Substitutions in an antibody against an M67 family peptidase

The antibody covers a largely helical patch on an M67 family peptidase from Chloroflexota, where hydrophobic side chains lie among polar and acidic ones, and reaches onto a neighboring strand and loop. The structures and binding effects described here are a computer model's plausible estimates, and none has been measured.

Target sequence: MRCLGCSDLDAMSVVFRLRKKHWQQMRADAAHKAPEEACGLVAGLEGTSTKVYAVENSLHSPVKFRMDAQQQVDAFLKIEKKGWELAAIYHSHPNGPETPSITDIAEAAYPDVIHLIWSGLNGEWQCRGFIIRQGAFVEIGLEVLDQE

Starting antibody Fv: VH: QVQLVQSGGEVKKPGASVKVSCKASGYSFTIYGMSWVRQAPGQGLEWMGWIRTVNGKTNYEQKFQGRVTMTTDTSTGTAYMELRSLTSDDTAVYYCARVIPPYIDIPSQALIAVWGQGTTVTVSS VL: DIQLTQSPDSLAVSLGERATINCKSSQSLLLSNTKYTPLAWYQQKPGQPPKLLIYWASTRYSGVPDRFSGSGSGTDFTLTISSLQAEDVAVYYCQQSYSGPVTFGGGTKVDIK

Co-folded model of the target and the binder:
């Protein structure tokens, strides 16, 4: 693919496709773990999710997350064995904000991976996707595929 | 297919420097780290250091601090290790090895499974 | 830094017999709030890079034959080859990534008797 005029418009045109079952799985995980932050990894292929790996938040905290080391490494190995890619990581903000927190931005280590933020304000769970780079973030589009 | 391909062997004089390259393919370069390990003839494995490819942060073994520089080029997916002020004790095979870190900025408890083929560096007077 | 001491330095084992390699850590590798132990075992044949056999003390890496097993916790670890095959002639290294710099054991050479 040739990149002509690479700009903020190219980043804003990025859409990650989530199969409905994967979206529901993450939502259920976030709701179940509340008020603690939930977290996990999303495998994908060609811009579409293939599997969700919910992992333990070893901090057991409502405002920070740290993926359990063993589960994170196991997920990386499983994704690679399947020929999939790490498409996204997710975590939840049970009490907001709906966007990456200051901590999320400061600790981001995956600039090429989509960050999915689940927010549970007023008992209603919503998911938004971001790319986090250089101390900032840009929102990307999410498409939930109705086909199961 | 995950693969690390290193540059060819080199012969150097004492006092010179060597820069070994490690070309990564088959995975997203910035998700993982890169470690460098050397092995002198007939000897065991000696860890030299680690670089986090996303931000260039390094952690060098104390023995090499001040003589080694590890860098990356994310546009080509290549890691580099430069060792300066070479002596005959630096004659070894140098390996790059991919690191799966369990935490975002903490390299401890990492898994090292994928290795390059090795680069022989010979230092002779 | 954590030192790993392997024993023996070398051993010769008849085909089909058990080979046992020990690795002792200068400090415990057990984390107080988890049960995993970041101790790995590698096999290295002449002219080849190391190959991962076992990680987290006892988990066999993908594609590694069942005859290889790891055990131990705390400071004392063992790699066992239950029935030595000709292709198992190699040097074996333990490795920790618990904290600080990564360190390797000194190696154990396994030969056929």

HC and LC mark the antibody's heavy and light chains, each numbered sequentially. Residues without either mark belong to the target. Each mutant is built on and compared with the current lead, initially the starting antibody.

Is HC Y32Q with LC Y55F predicted to compromise binding relative to the current lead? Yes, severely. HC Tyr32 rests against target Phe76 and LC Tyr55 against Leu77. The substitutions remove an aromatic ring from the first and a hydroxyl from the second, but the mutant cannot be placed reliably on the target, so neither can be singled out.

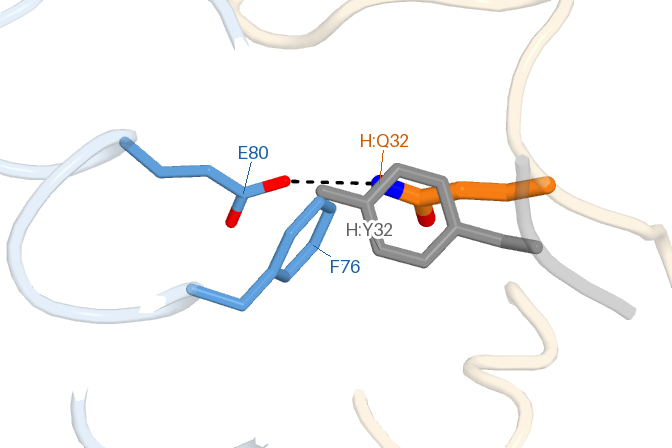
HC Y32Q near target Phe76 and Glu80, with the old side chain gray, the new one orange and target residues blue. In every panel, a dashed line is a polar contact in that particular model; the description keeps to bonds found in a majority of the models.

Is the HC I31T/R52G mutant expected to bind worse than the current lead? Yes, worse. HC Ile31 lies against target Leu86, Tyr110 and Val113, while the smaller, more polar threonine meets Phe76 instead. Glycine gives up the faint contact of HC Arg52 with Ala109 and Tyr110. Either loss could matter.

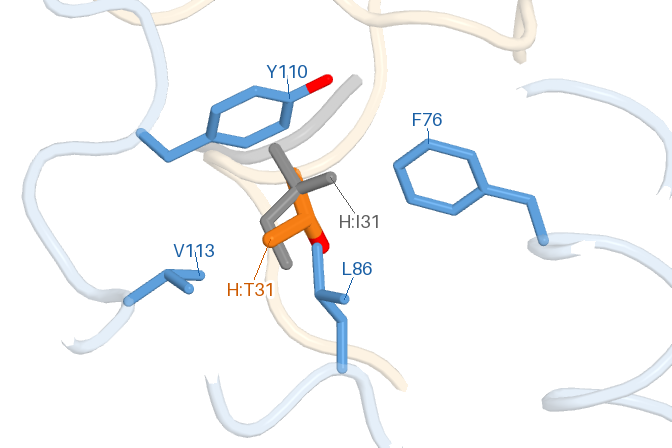
HC I31T with target Phe76, Leu86, Tyr110 and Val113.

Does HC I31T/Y103G leave predicted binding better or worse? Neither, it looks about equal, and the lead stays. HC Thr31 now reaches both Phe76 and Tyr110. HC Tyr103 only grazes Met67 and Gln72, and glycine is similarly marginal. Threonine can therefore be tolerated, though its partner substitution may be offsetting a cost.

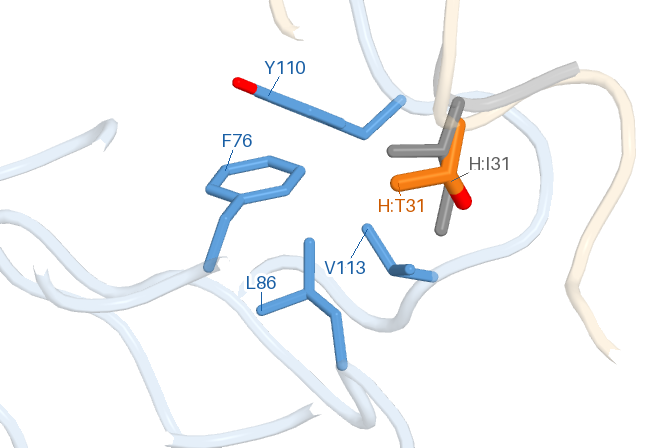
HC I31T among target Phe76, Leu86, Tyr110 and Val113.

Does HC V54A/Y103N compromise modelled binding? No, it improves it, and this mutant becomes the current lead. Alanine at HC 54, in CDR-H2, keeps valine's contact with target Pro111. HC Asn103, in CDR-H3, brushes Arg66 in place of Met67 and Gln72. Shedding bulk may ease the fit, but the contacts do not clearly explain the gain.

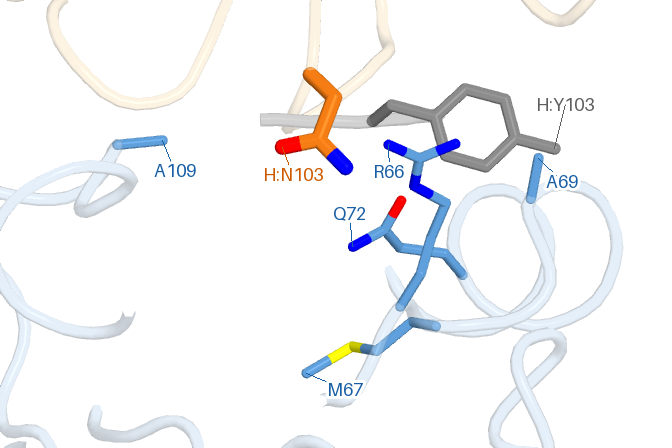
HC Y103N near target Arg66, Met67, Ala69, Gln72 and Ala109.

Is the HC Y32S/P102L mutant predicted to be a worse binder than this new lead? Yes, far worse. HC Tyr32 and HC Pro102 both lean on target Phe76. Serine removes a ring and leucine lifts proline's constraint on the CDR-H3 backbone. Either could unsettle that spot, but no dependable bound arrangement emerges to examine.

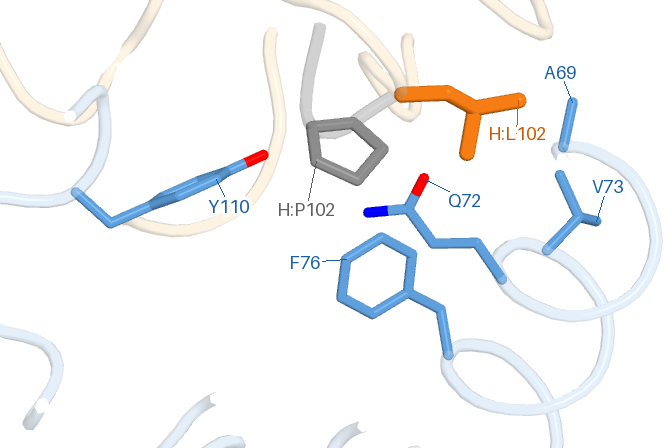
HC P102L with target Ala69, Gln72, Val73, Phe76 and Tyr110.

Is binding expected to be better or worse with HC I31Y/R52Y? Much worse. HC Tyr31 hydrogen bonds to the backbone of Leu86 and contacts Leu86 and Val113, but loses isoleucine's hold on Phe76 and Tyr110. HC Tyr52 finds no lasting partner. The antibody shifts and HC Leu111 leaves Leu77, suggesting that the rings fit poorly.

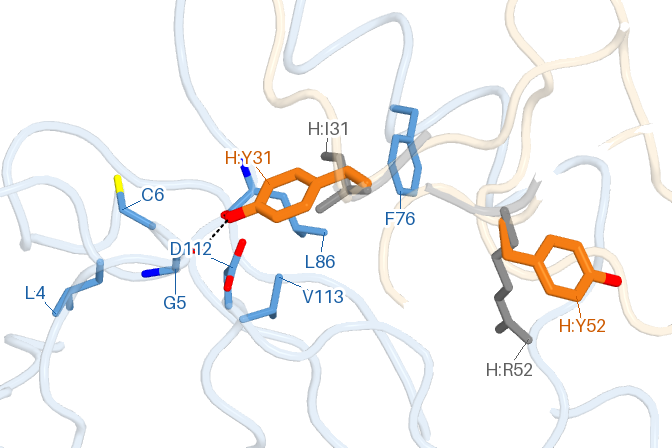
HC I31Y/R52Y with target residues including Phe76, Leu86, Asp112 and Val113.

Do HC Y32R and LC Y36D together compromise predicted binding? Yes, greatly. HC Arg32 still lies on Phe76, but where LC Tyr36 rested on Gln70, aspartate sits close to target Asp68, and the like charges probably repel. Despite new contacts elsewhere, HC Ile100 loses Val73 and HC Leu111 loses Leu77.

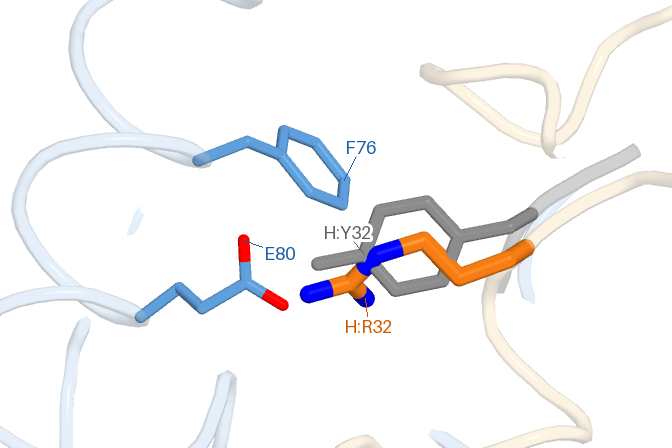
HC Y32R beside target Phe76 and Glu80.

Is the mutant carrying HC R98K and LC W56N worse in modelled binding? Yes, by a wide margin. Lysine preserves the salt bridge from HC 98 to Glu80. LC Asn56 hydrogen bonds to Gln70 but lacks tryptophan's contact with Val73. The antibody moves, again parting HC Ile100 from Val73 and HC Leu111 from Leu77. Losing the broad ring is a plausible cause, though lysine may contribute.

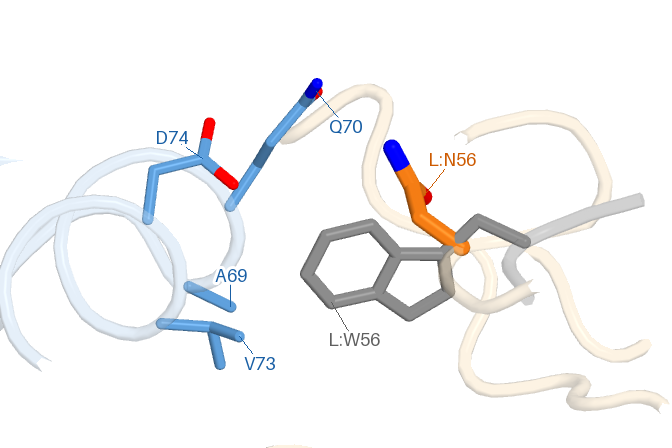
LC W56N with target Ala69, Gln70, Val73 and Asp74.

Which way does HC S28N/L111F move predicted binding? It makes it worse. Neither residue at HC 28 engages the target consistently. HC Leu111 fits against Val73 and Leu77, whereas phenylalanine just skims Val73, perhaps because its rigid ring is the wrong shape. The antibody shifts, gaining light-chain hydrogen bonds while HC Tyr32 and HC Ile100 let go of Phe76.

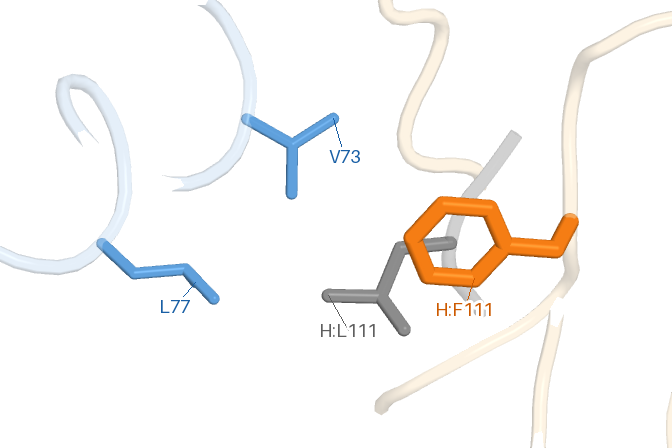
HC L111F beside target Val73 and Leu77.

Is HC S28Y/Y32L expected to compromise binding? Yes, it weakens it. Unlike serine, HC Tyr28 reaches the target, hydrogen bonding to Glu85, but HC Leu32 does not keep tyrosine's contact with Phe76. The antibody is displaced, with HC Ile100 off Val73 and HC Leu111 off Leu77, which may outweigh the new bond.

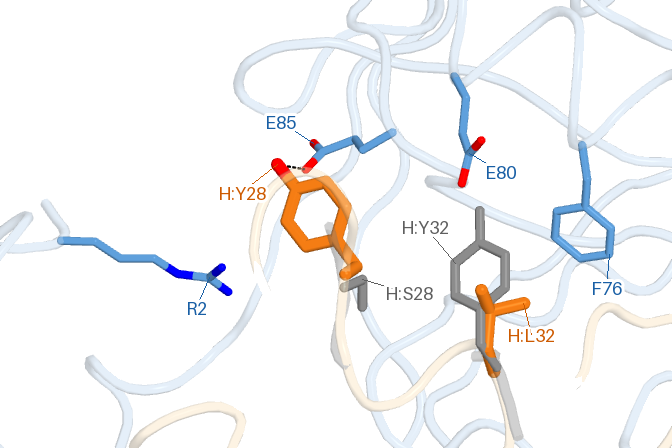
HC S28Y/Y32L with target Arg2, Phe76, Glu80 and Glu85.

Is the HC S28Y/I106T mutant a worse binder in the prediction? Yes, worse than the current lead. HC Tyr28 gains a contact with Asp112, and threonine loses only the slight touch of HC Ile106 on Arg66. These contacts leave the decline unexplained, although both mutants with HC Tyr28 fall short.

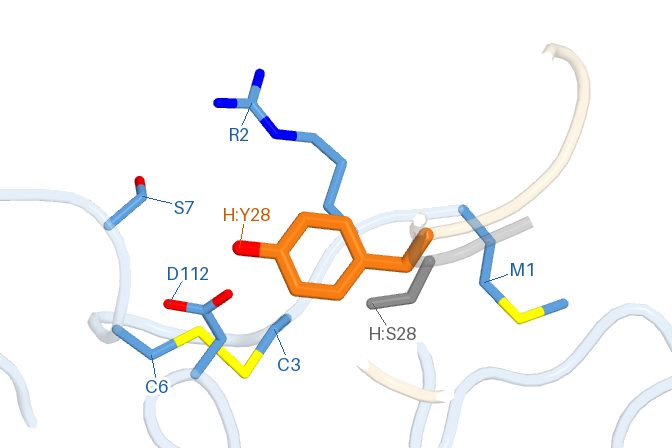
HC S28Y near target Asp112 and N-terminal residues including Arg2 and Cys6.

Does HC I100F/P102W leave computed binding better or worse? Neither, so the lead is unchanged. HC Phe100 covers Val73 and Phe76 as isoleucine does. HC Trp102 trades proline's contact with Phe76 for a backbone hydrogen bond with Tyr110. HC Tyr32 moves from Phe76 to bond with Glu80, HC Pro101 picks up Phe76, and HC Leu111 loses Leu77. The gains and losses seem to balance.

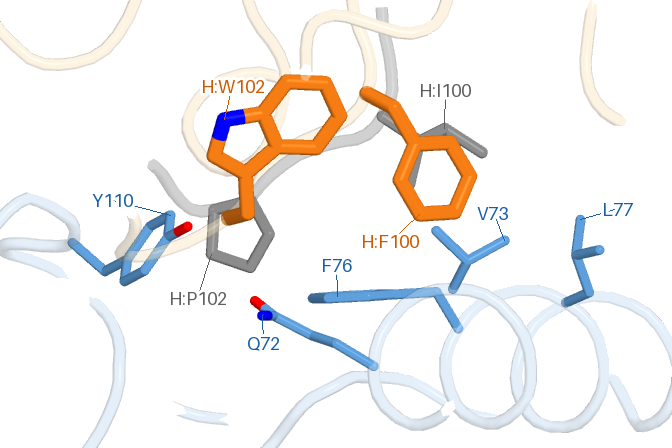
HC I100F/P102W with target Gln72, Val73, Phe76, Leu77 and Tyr110.

Does HC A54L/L111W compromise predicted binding? Yes, badly. HC Leu54 meets Pro111 just as alanine does, while HC Trp111 keeps Val73 but not Leu77. The antibody shifts, pulling HC Ile100 off Phe76 and HC Gln109 off Ala69. Both side chains are larger, so crowding at either is possible.

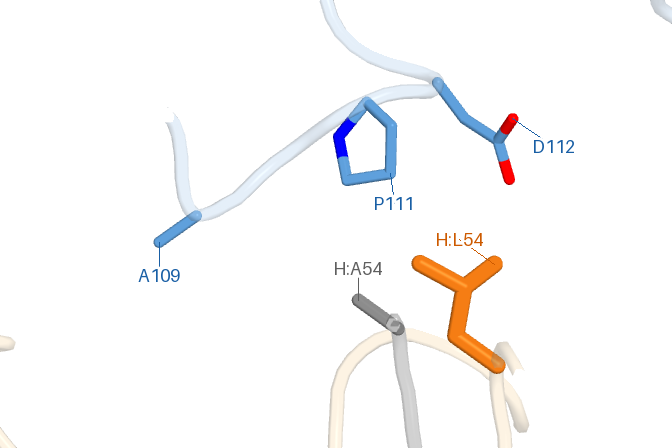
HC A54L near target Ala109, Pro111 and Asp112.

Is the mutant with HC I106Y and LC Y36K expected to bind worse? No, better, and it takes over as the current lead. HC Tyr106 loses isoleucine's faint touch on Arg66. LC Lys36, in CDR-L1, keeps tyrosine's contact with Gln70 and adds a backbone hydrogen bond, and HC Gln109 also bonds to Gln70. These bonds may underlie the gain, and positive charge should suit the vicinity of Asp68, though neither substitution is tested alone.

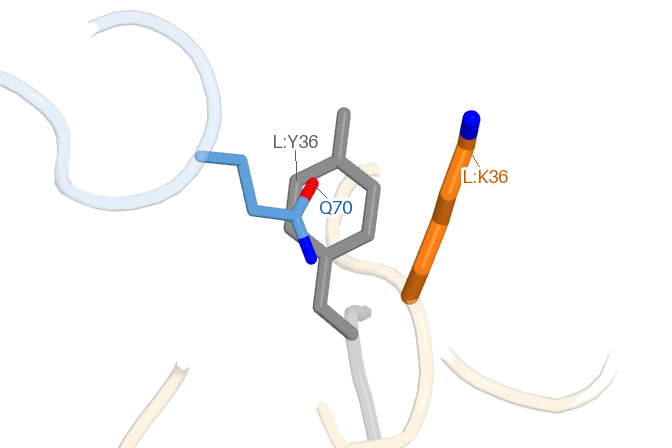
LC Y36K with target Gln70.

Is modelled binding better or worse after HC Y32R/R98I? Far worse. In this lead HC Tyr32 only brushes Phe76 and Glu80, and arginine makes no stable contact. Uncharged isoleucine cannot form the salt bridge of HC Arg98 with Glu80, probably the larger loss. HC Val2 also leaves Glu80, and HC Gln109 loses its bond to Gln70.

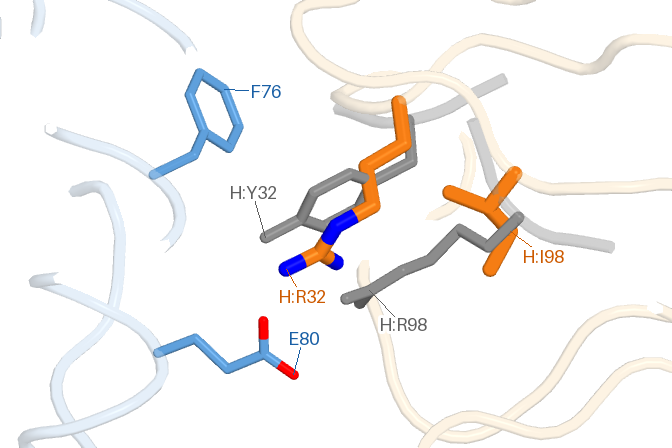
HC Y32R/R98I with target Phe76 and Glu80.

The best design overall carries HC V54A/Y103N/I106Y and LC Y36K. It is predicted to bind far better than the starting antibody, with moderate confidence in the modelled interface.

Final sequence: VH: QVQLVQSGGEVKKPGASVKVSCKASGYSFTIYGMSWVRQAPGQGLEWMGWIRTANGKTNYEQKFQGRVTMTTDTSTGTAYMELRSLTSDDTAVYYCARVIPPNIDYPSQALIAVWGQGTTVTVSS VL: DIQLTQSPDSLAVSLGERATINCKSSQSLLLSNTKKTPLAWYQQKPGQPPKLLIYWASTRYSGVPDRFSGSGSGTDFTLTISSLQAEDVAVYYCQQSYSGPVTFGGGTKVDIK

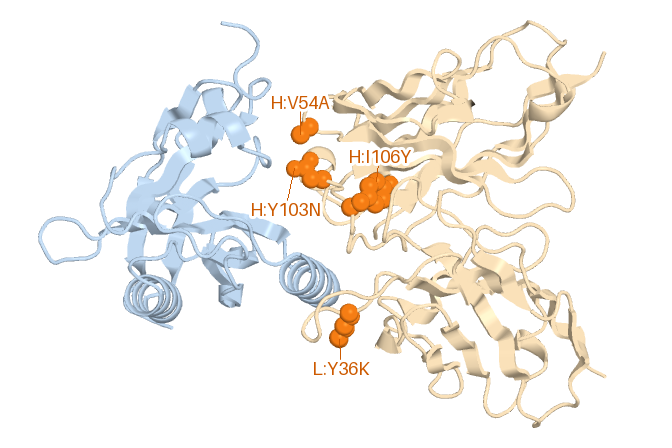
The final complex, with the target pale blue, the antibody pale orange and side chains that differ from the start as orange spheres.

What does this target want from a binder? The predictions favor hydrophobic cover for Val73, Phe76 and Leu77 on the helix: isoleucine or phenylalanine at HC 100, leucine at HC 111 and tryptophan at LC 56. Beside that patch they favor polar partners, with HC Arg98 pairing with Glu80, and LC Lys36 and HC Gln109 bonding to Gln70. On the strand and loop, the best design sets HC Ile31 against Leu86 and Tyr110, HC Pro102 against Tyr110, HC Thr30 in a hydrogen bond with Asp112 and a small HC Ala54 against Pro111.

The predictions also favor keeping HC Tyr32, since every mutant replacing it fares worse, even though its final contact is light. They disfavor negative charge near Asp68, loss of the positive charge facing Glu80, aromatic bulk at HC 111 and tyrosine at HC 28 or HC 31. New hydrogen bonds do not appear to make up for shifting the antibody on the helix. Because all substitutions come in pairs, each single-position preference remains an inference.